# Tuning a minibinder against a flagellar export chaperone

The target is a flagellar export chaperone from Pseudomonadota, or possibly one domain of it. The binding site lies mainly on its helices.

Target sequence: MNSAQTLMTYDAILAITGKMLAAAQNNKWDQLILLEQECRKLTDLLIKHDPEPILDKELLQKKVKIINQILADDAQIKAITEPWMIKLQDMLNANGHTRNLQHAYQPINNM

Starting binder, 71 residues: MMTEALKELKEVFIIIFKLIRGGFFSDEEKKQFDDIKEEVKEAFGLSDEEFEKLLDEARAEVERRLAKYLQ

The predicted pose of the binder on its target:
């Protein structure tokens, strides 16, 4: 996979993560699931084809910028989806149950 | 009132099952969900049969909504 194909693939991933964020913000969970499946196909292409290192400084800066935007979208999506797991814990606390949960601190993997 | 609480619980399970299906939760988070499920059953005073029926209804609703969207 050459540098141009690699950048186009990252751009396509970013377009999908933008749509995923909009879907999550609008509670369109079925759309979010299908968009994630499309996103995974593109990330799998990057892994399978093992792109060559980008040596051109300008193209590398574009790649880094795109990846940072993807990570920002992913972080916002996680901020919307993670509280649904906590919702159950909140319902338990309202009934007087206390659970010693170790909330995962873990930052989201880039890829 | 209990009916409204059970409806809310079912909707929360529907959304969580959708997000699990979409891969939005880690293996660690899925394990936490399994632990929380048992506590929720006890907190709502549900029998094993009532709870499994609630979960089955939520799973079926996920499949129904996804099938409609794919049309």
């Amino acid at each position: 996979m050459n540098s141009a194909q690699t950048l186009m693939t990252y751009d396509a991933i970013l377009a999908i993560t933008g749509k995923m964020l909009a879907a999550a913000q609008n509670n369109k969970w079925d759309q979010l699931i299908l968009l994630e499946q499309e996103c995974r196909k593109l990330t799998d292409l990057l892994i399978k084809h093992d792109p060559e290192p980008i040596l051109d400084k300008e193209l590398l800066q574009k790649k880094v910028k795109i990846i940072n935007q993807i990570l920002a979208d992913d972080a916002q999506i996680k901020a919307i989806t993670e509280p649904w797991m906590i919702k159950l814990q909140d319902m338990l606390n309202a009934n007087g149950h206390t659970r010693n949960l170790q909330h995962a601190y873990q930052p989201i993997n880039n890829m | 009132m209990m009916t409204e609480a059970l409806k809310e619980l079912k909707e929360v399970f529907i959304i969580i099952f959708k997000l699990i299906r979409g891969g939005f939760f880690s293996d660690e988070e899925k394990k936490q969900f399994d632990d929380i499920k048992e506590e929720v059953k006890e907190a709502f005073g549900l029998s094993d049969e009532e709870f499994e029926k609630l979960l089955d209804e939520a799973r079926a609703e996920v499949e129904r909504r996804l099938a409609k969207y794919l049309q």

The binder's first two helices and their connecting loop cover a largely hydrophobic surface that includes the target's W29, W84, M85, L88, M91 and L92. Its third helix lies near the target's D30 and L34.

All structures and binding outcomes here are computed, and none is measured. Each trial mutates the parent, meaning the best design so far.

## Trial 1: L9N

Problem: Would L9N, in helix 1, make the binder hold the target any differently?

Solution: Yes, binding is predicted to weaken. The parent's L9 rests against the target's M91, while the variant has no reliable pose. Polar asparagine is probably a poor partner for methionine. The parent stays.

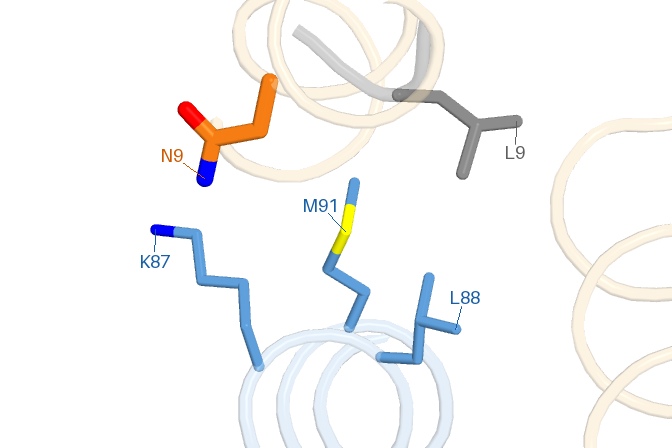
L9N overlaid on the parent's pose near the target's K87, L88 and M91, with the old side chain gray, the new one orange and target residues blue. Dashes in these pictures mark polar contacts in a single prediction; the text counts only contacts that most of the models share.

## Trial 2: I36L

Problem: What happens to binding when helix 2 carries I36L?

Solution: Predicted binding improves. Both side chains touch the target's L88, so that contact alone does not explain the gain. Leucine may fit better or favor the helix more than β-branched isoleucine does. I36L is carried forward.

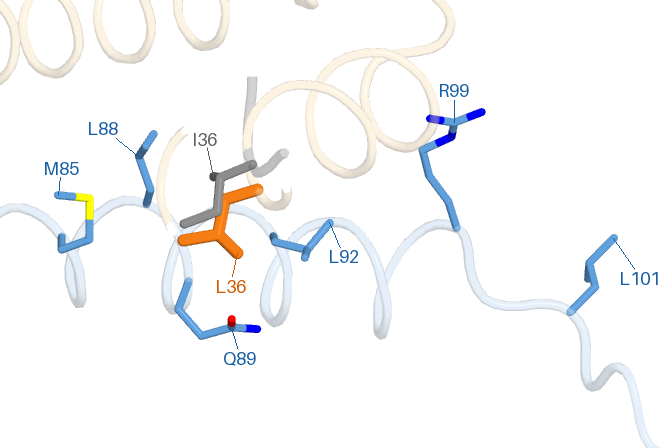
I36L near the target's M85, L88, Q89 and L92.

## Trial 3: F17G

Problem: Does F17G, in helix 1, leave affinity intact?

Solution: No, predicted affinity drops sharply. F17 has no lasting contact with the target, yet the variant's placement becomes uncertain. Swapping a large ring for flexible glycine may undermine the binder's own fold. The mutation is discarded.

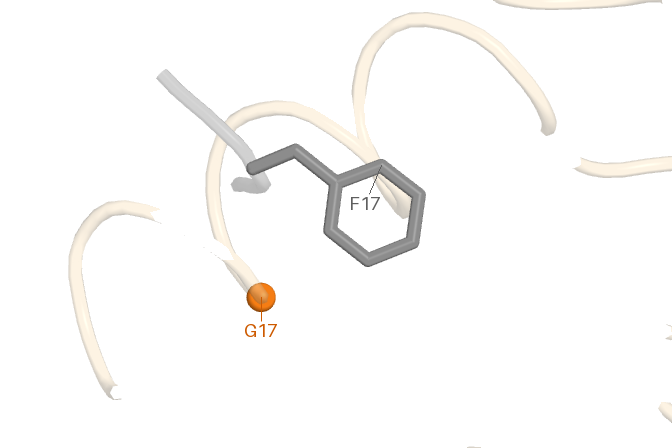
F17G overlaid on the parent's pose, with no target residue close enough to draw.

## Trial 4: F33L and L36E

Problem: Is a variant with F33L and L36E, both in helix 2, predicted to improve on the parent?

Solution: No, it is a large step backward, with no dependable pose. The parent's F33 touches the target's M85 and L88, and its L36 also meets L88. A smaller side chain and a new charge could each disturb this hydrophobic patch, but their effects cannot be separated. Neither is kept.

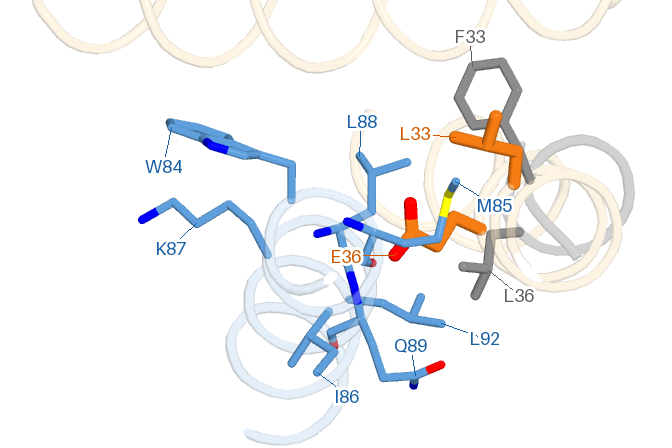
F33L and L36E overlaid on the parent's pose near the target's M85, L88 and L92.

## Trial 5: L70S

Problem: Would L70S, in the binder's tail, change binding?

Solution: No, predicted binding is essentially the same. L70 leans on the target's L34, whereas serine finds no regular partner. This peripheral contact appears dispensable. The parent keeps L70.

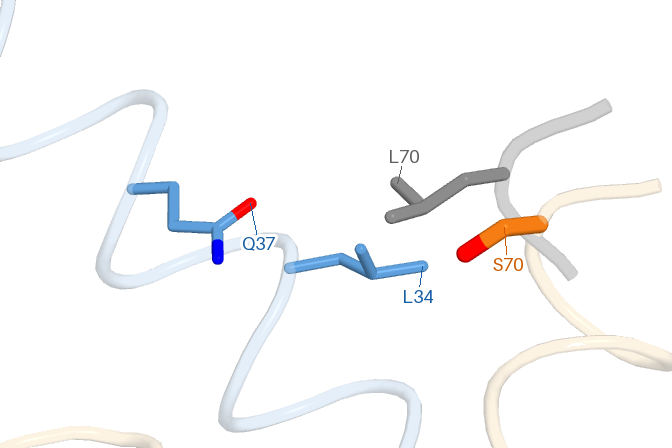
L70S near the target's L34 and Q37.

## Trial 6: K18F

Problem: What happens to binding when helix 1 carries K18F?

Solution: Binding is expected to strengthen. Lysine forms a salt bridge with the target's D30 and touches I33. Phenylalanine gives up the bridge but contacts the target's W29, D30 and I33, suggesting that hydrophobic coverage is worth more here than a charge pair.

Elsewhere, the binder's R21 reaches the target's I33 and its Y69 gains a hydrogen bond to D30, while its F25 loses the target's T81. K18F joins the parent.

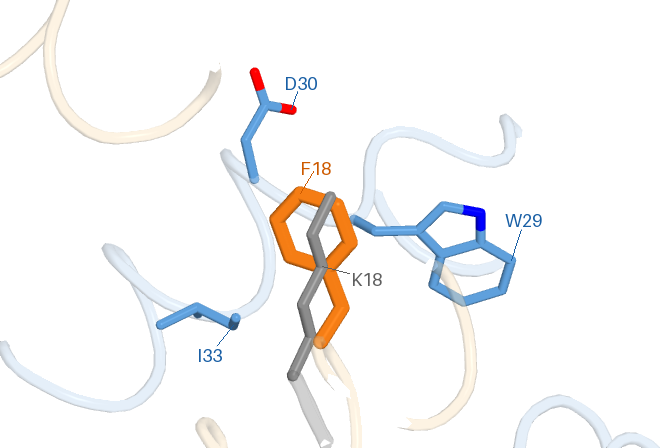
K18F near the target's W29, D30 and I33.

## Trial 7: D35E

Problem: Does D35E, in helix 2, preserve affinity?

Solution: Yes, modelled affinity is about level. Neither residue consistently touches the target, and the negative charge remains, so the extra length probably matters little. D35 stays.

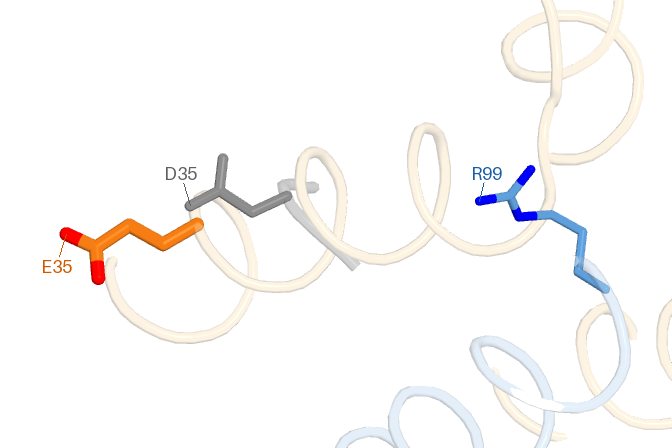
D35E with the target's R99.

## Trial 8: F33W

Problem: Is F33W, in helix 2, predicted to be an improvement?

Solution: No, it is a step backward. Both rings contact the target's M85 and L88. Tryptophan adds bulk without finding a new partner and may fit the space less comfortably. F33 is retained.

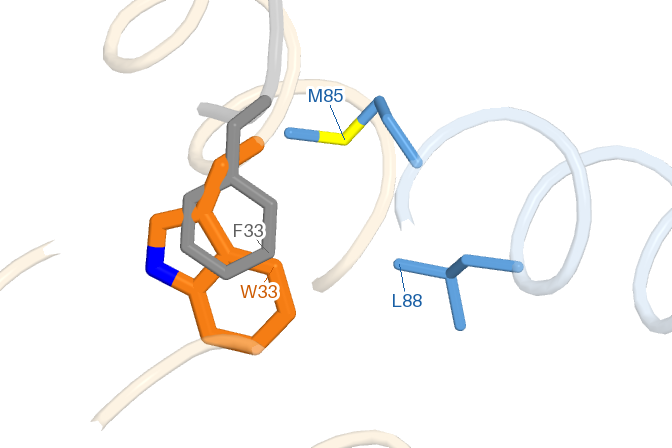
F33W near the target's M85 and L88.

## Trial 9: I15A

Problem: Would I15A, in helix 1, alter the binder's hold on the target?

Solution: Yes, the predicted hold is far weaker. I15 lies against the target's W29 and W84, and with alanine the complex cannot be modelled with confidence. A methyl group is probably too short to engage both rings. The parent is unchanged.

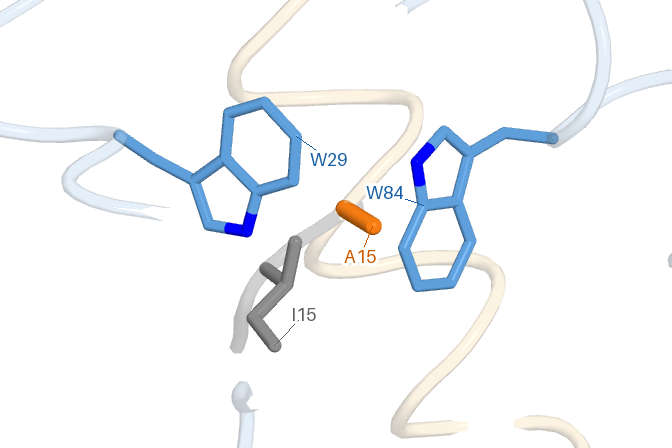
I15A near the target's W29 and W84.

## Trial 10: V40A and Y69H

Problem: What happens to binding with V40A in helix 2 and Y69H in helix 3?

Solution: Computed binding improves. V40 touches the target's L88, while A40 touches L92 instead. H69 keeps tyrosine's hydrogen bond to the target's D30 and its contacts with D30 and L34. The binder's I16 gains the target's M85, and its F44 gains the target's L92 as its E39 loses that contact.

Alanine may let helix 2 settle differently, but neither mutation can be credited alone. Both are carried forward.

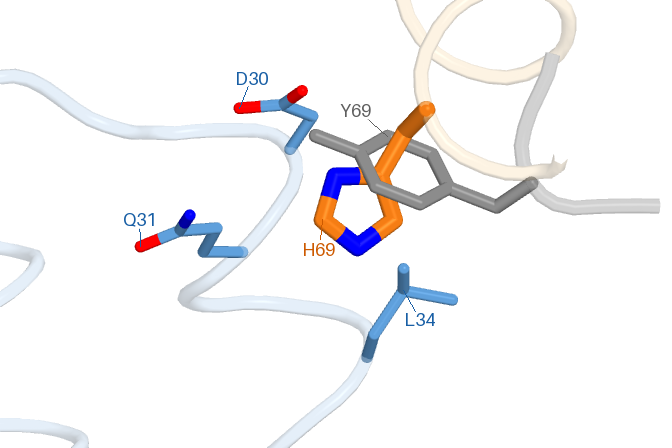
Y69H near the target's D30, Q31 and L34.

## Trial 11: H69N

Problem: Does H69N, in helix 3, leave affinity intact?

Solution: Yes, predicted affinity hardly changes. Asparagine still touches the target's D30 and L34 but loses the hydrogen bond, while the binder's L70 picks up L34. The bond seems inessential, or the new contact compensates. H69 stays.

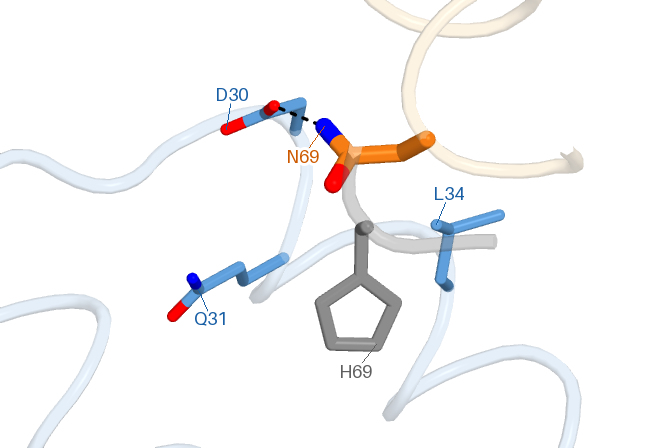
H69N near the target's D30, Q31 and L34.

## Trial 12: I16F

Problem: Is I16F, in helix 1, expected to improve on the parent?

Solution: No, it is a major step backward. Both residues contact the target's W84, M85 and L88, and the binder's L66 even gains the target's L34. The contacts do not explain the loss, though a rigid ring may crowd this central spot. The mutation is dropped.

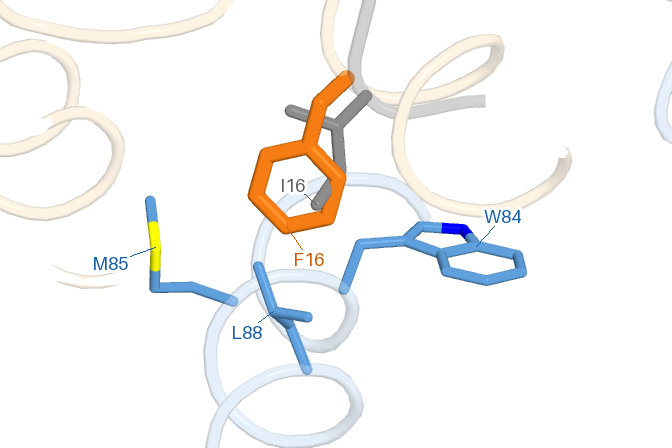
I16F near the target's W84, M85 and L88.

## Trial 13: F25M

Problem: Would F25M, in the loop after helix 1, make any difference to binding?

Solution: Yes, modelled binding is weaker. Either side chain touches the target's M85, but a flat ring may cover its sulfur-bearing chain better than a flexible methionine can. F25 remains.

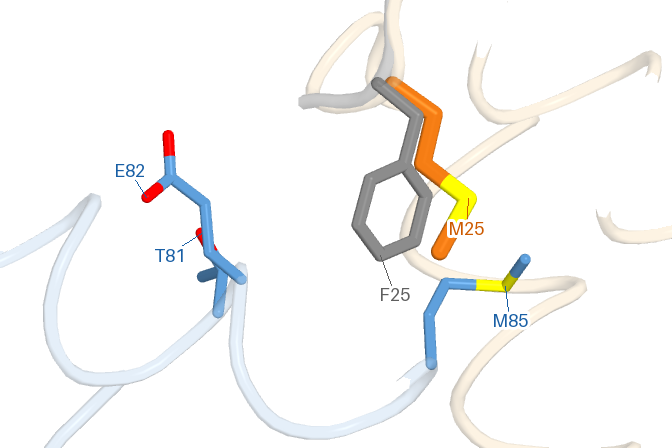
F25M near the target's T81, E82 and M85.

## Trial 14: E8M

Problem: What happens to binding when helix 1 carries E8M?

Solution: Predicted binding deteriorates. E8 sits against the target's M91, which methionine only grazes. The mutation also removes a negative charge near the target's K87. That may matter, although the E8–K87 salt bridge of the starting design is not seen in this parent. E8 is kept.

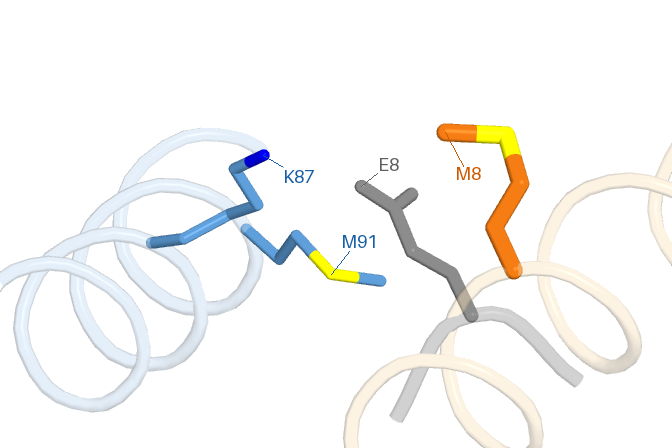
E8M near the target's K87 and M91.

## Trial 15: I15W

Problem: Does I15W, in helix 1, preserve affinity?

Solution: No, computed affinity falls steeply. Isoleucine's fit against the target's W29 and W84 gives way to an uncertain pose. Since alanine also fares badly, this space seems to need a medium-sized side chain. I15 stays.

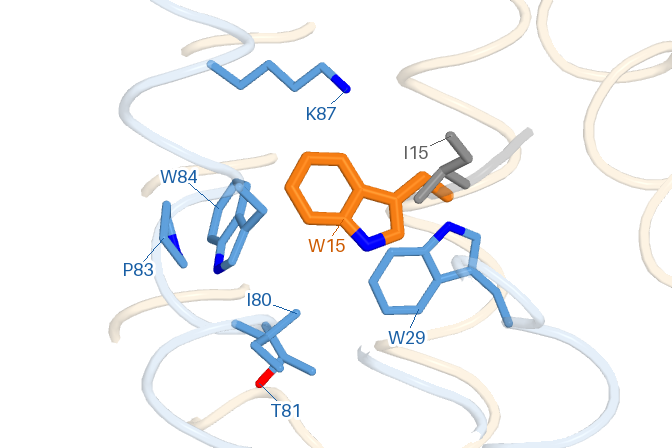
I15W near the target's W29, T81, W84 and K87.

## Trial 16: L9N

Problem: Is L9N, in helix 1 of the present parent, predicted to be an improvement?

Solution: No, it is a large step backward. Once more, replacing the leucine that touches the target's M91 leaves no trustworthy pose. The mutations adopted since trial 1 do not appear to remove the need for a hydrophobic residue here. L9 is retained.

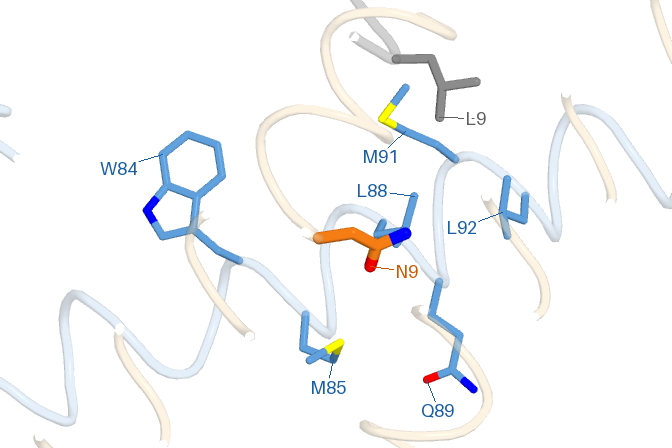
L9N overlaid on the parent's pose near the target's L88, M91 and L92.

## Trial 17: I16L

Problem: Would I16L, in helix 1, change how the binder holds the target?

Solution: Yes, binding is predicted to be stronger. Leucine keeps the target's W84 and L88 but lets go of M85. The binder's E8 regains its salt bridge with the target's K87, while its L36 loses the target's Q89. Considered alongside I16F, this suggests that shape matters more here than bulk. I16L is adopted.

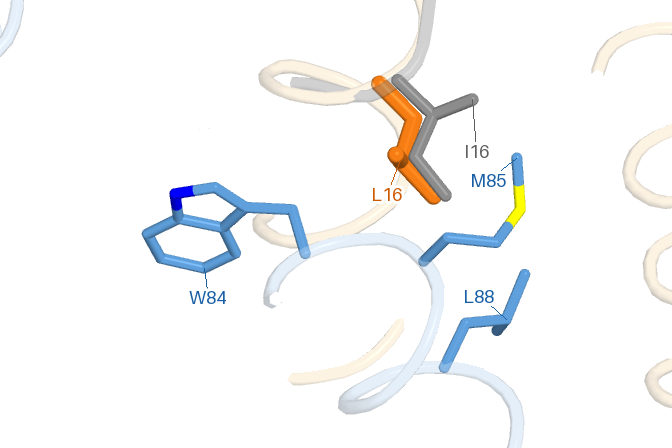
I16L near the target's W84, M85 and L88.

## The resulting design

The best design carries I16L, K18F, I36L, V40A and Y69H. It is predicted to bind far better than the starting design, and its interface is modelled with confidence.

Final sequence: MMTEALKELKEVFIILFFLIRGGFFSDEEKKQFDDLKEEAKEAFGLSDEEFEKLLDEARAEVERRLAKHLQ

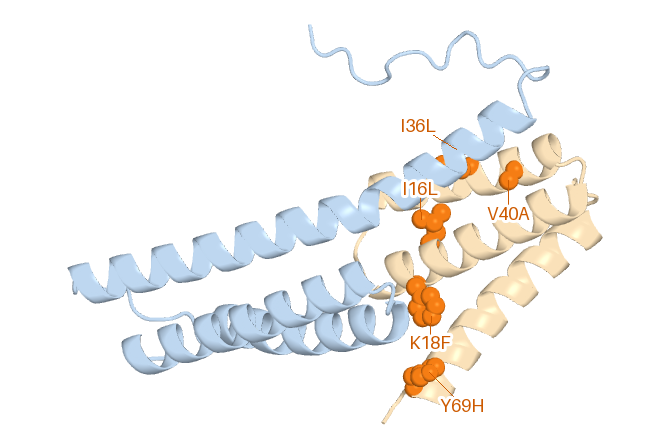
The final complex, with the target pale blue, the binder pale orange and side chains that differ from the start as orange spheres.

## What this target wants

The predictions favor well-fitted hydrophobic side chains across the target's W29, W84, M85, L88 and M91. On binder helix 1, that means leucine at 9 and 16, medium-sized isoleucine at 15 and phenylalanine at 18. Beyond it, they favor phenylalanine at 25 and 33 and leucine at 36. Alanine at 40, facing the target's L92, is favored together with histidine at 69. The binder's V12, F13, L19 and F24 also line the modelled interface but are untested.

At the edge, glutamate is preferred to methionine at binder position 8, near the target's K87. Positions 35, 69 and 70 tolerate the polar replacements tried.

The predictions argue against larger rings at binder positions 15, 16 and 33, alanine at 15, asparagine at 9, methionine at 25, and F33L combined with L36E. They also disfavor glycine at 17, where phenylalanine probably supports the binder's fold from outside the interface.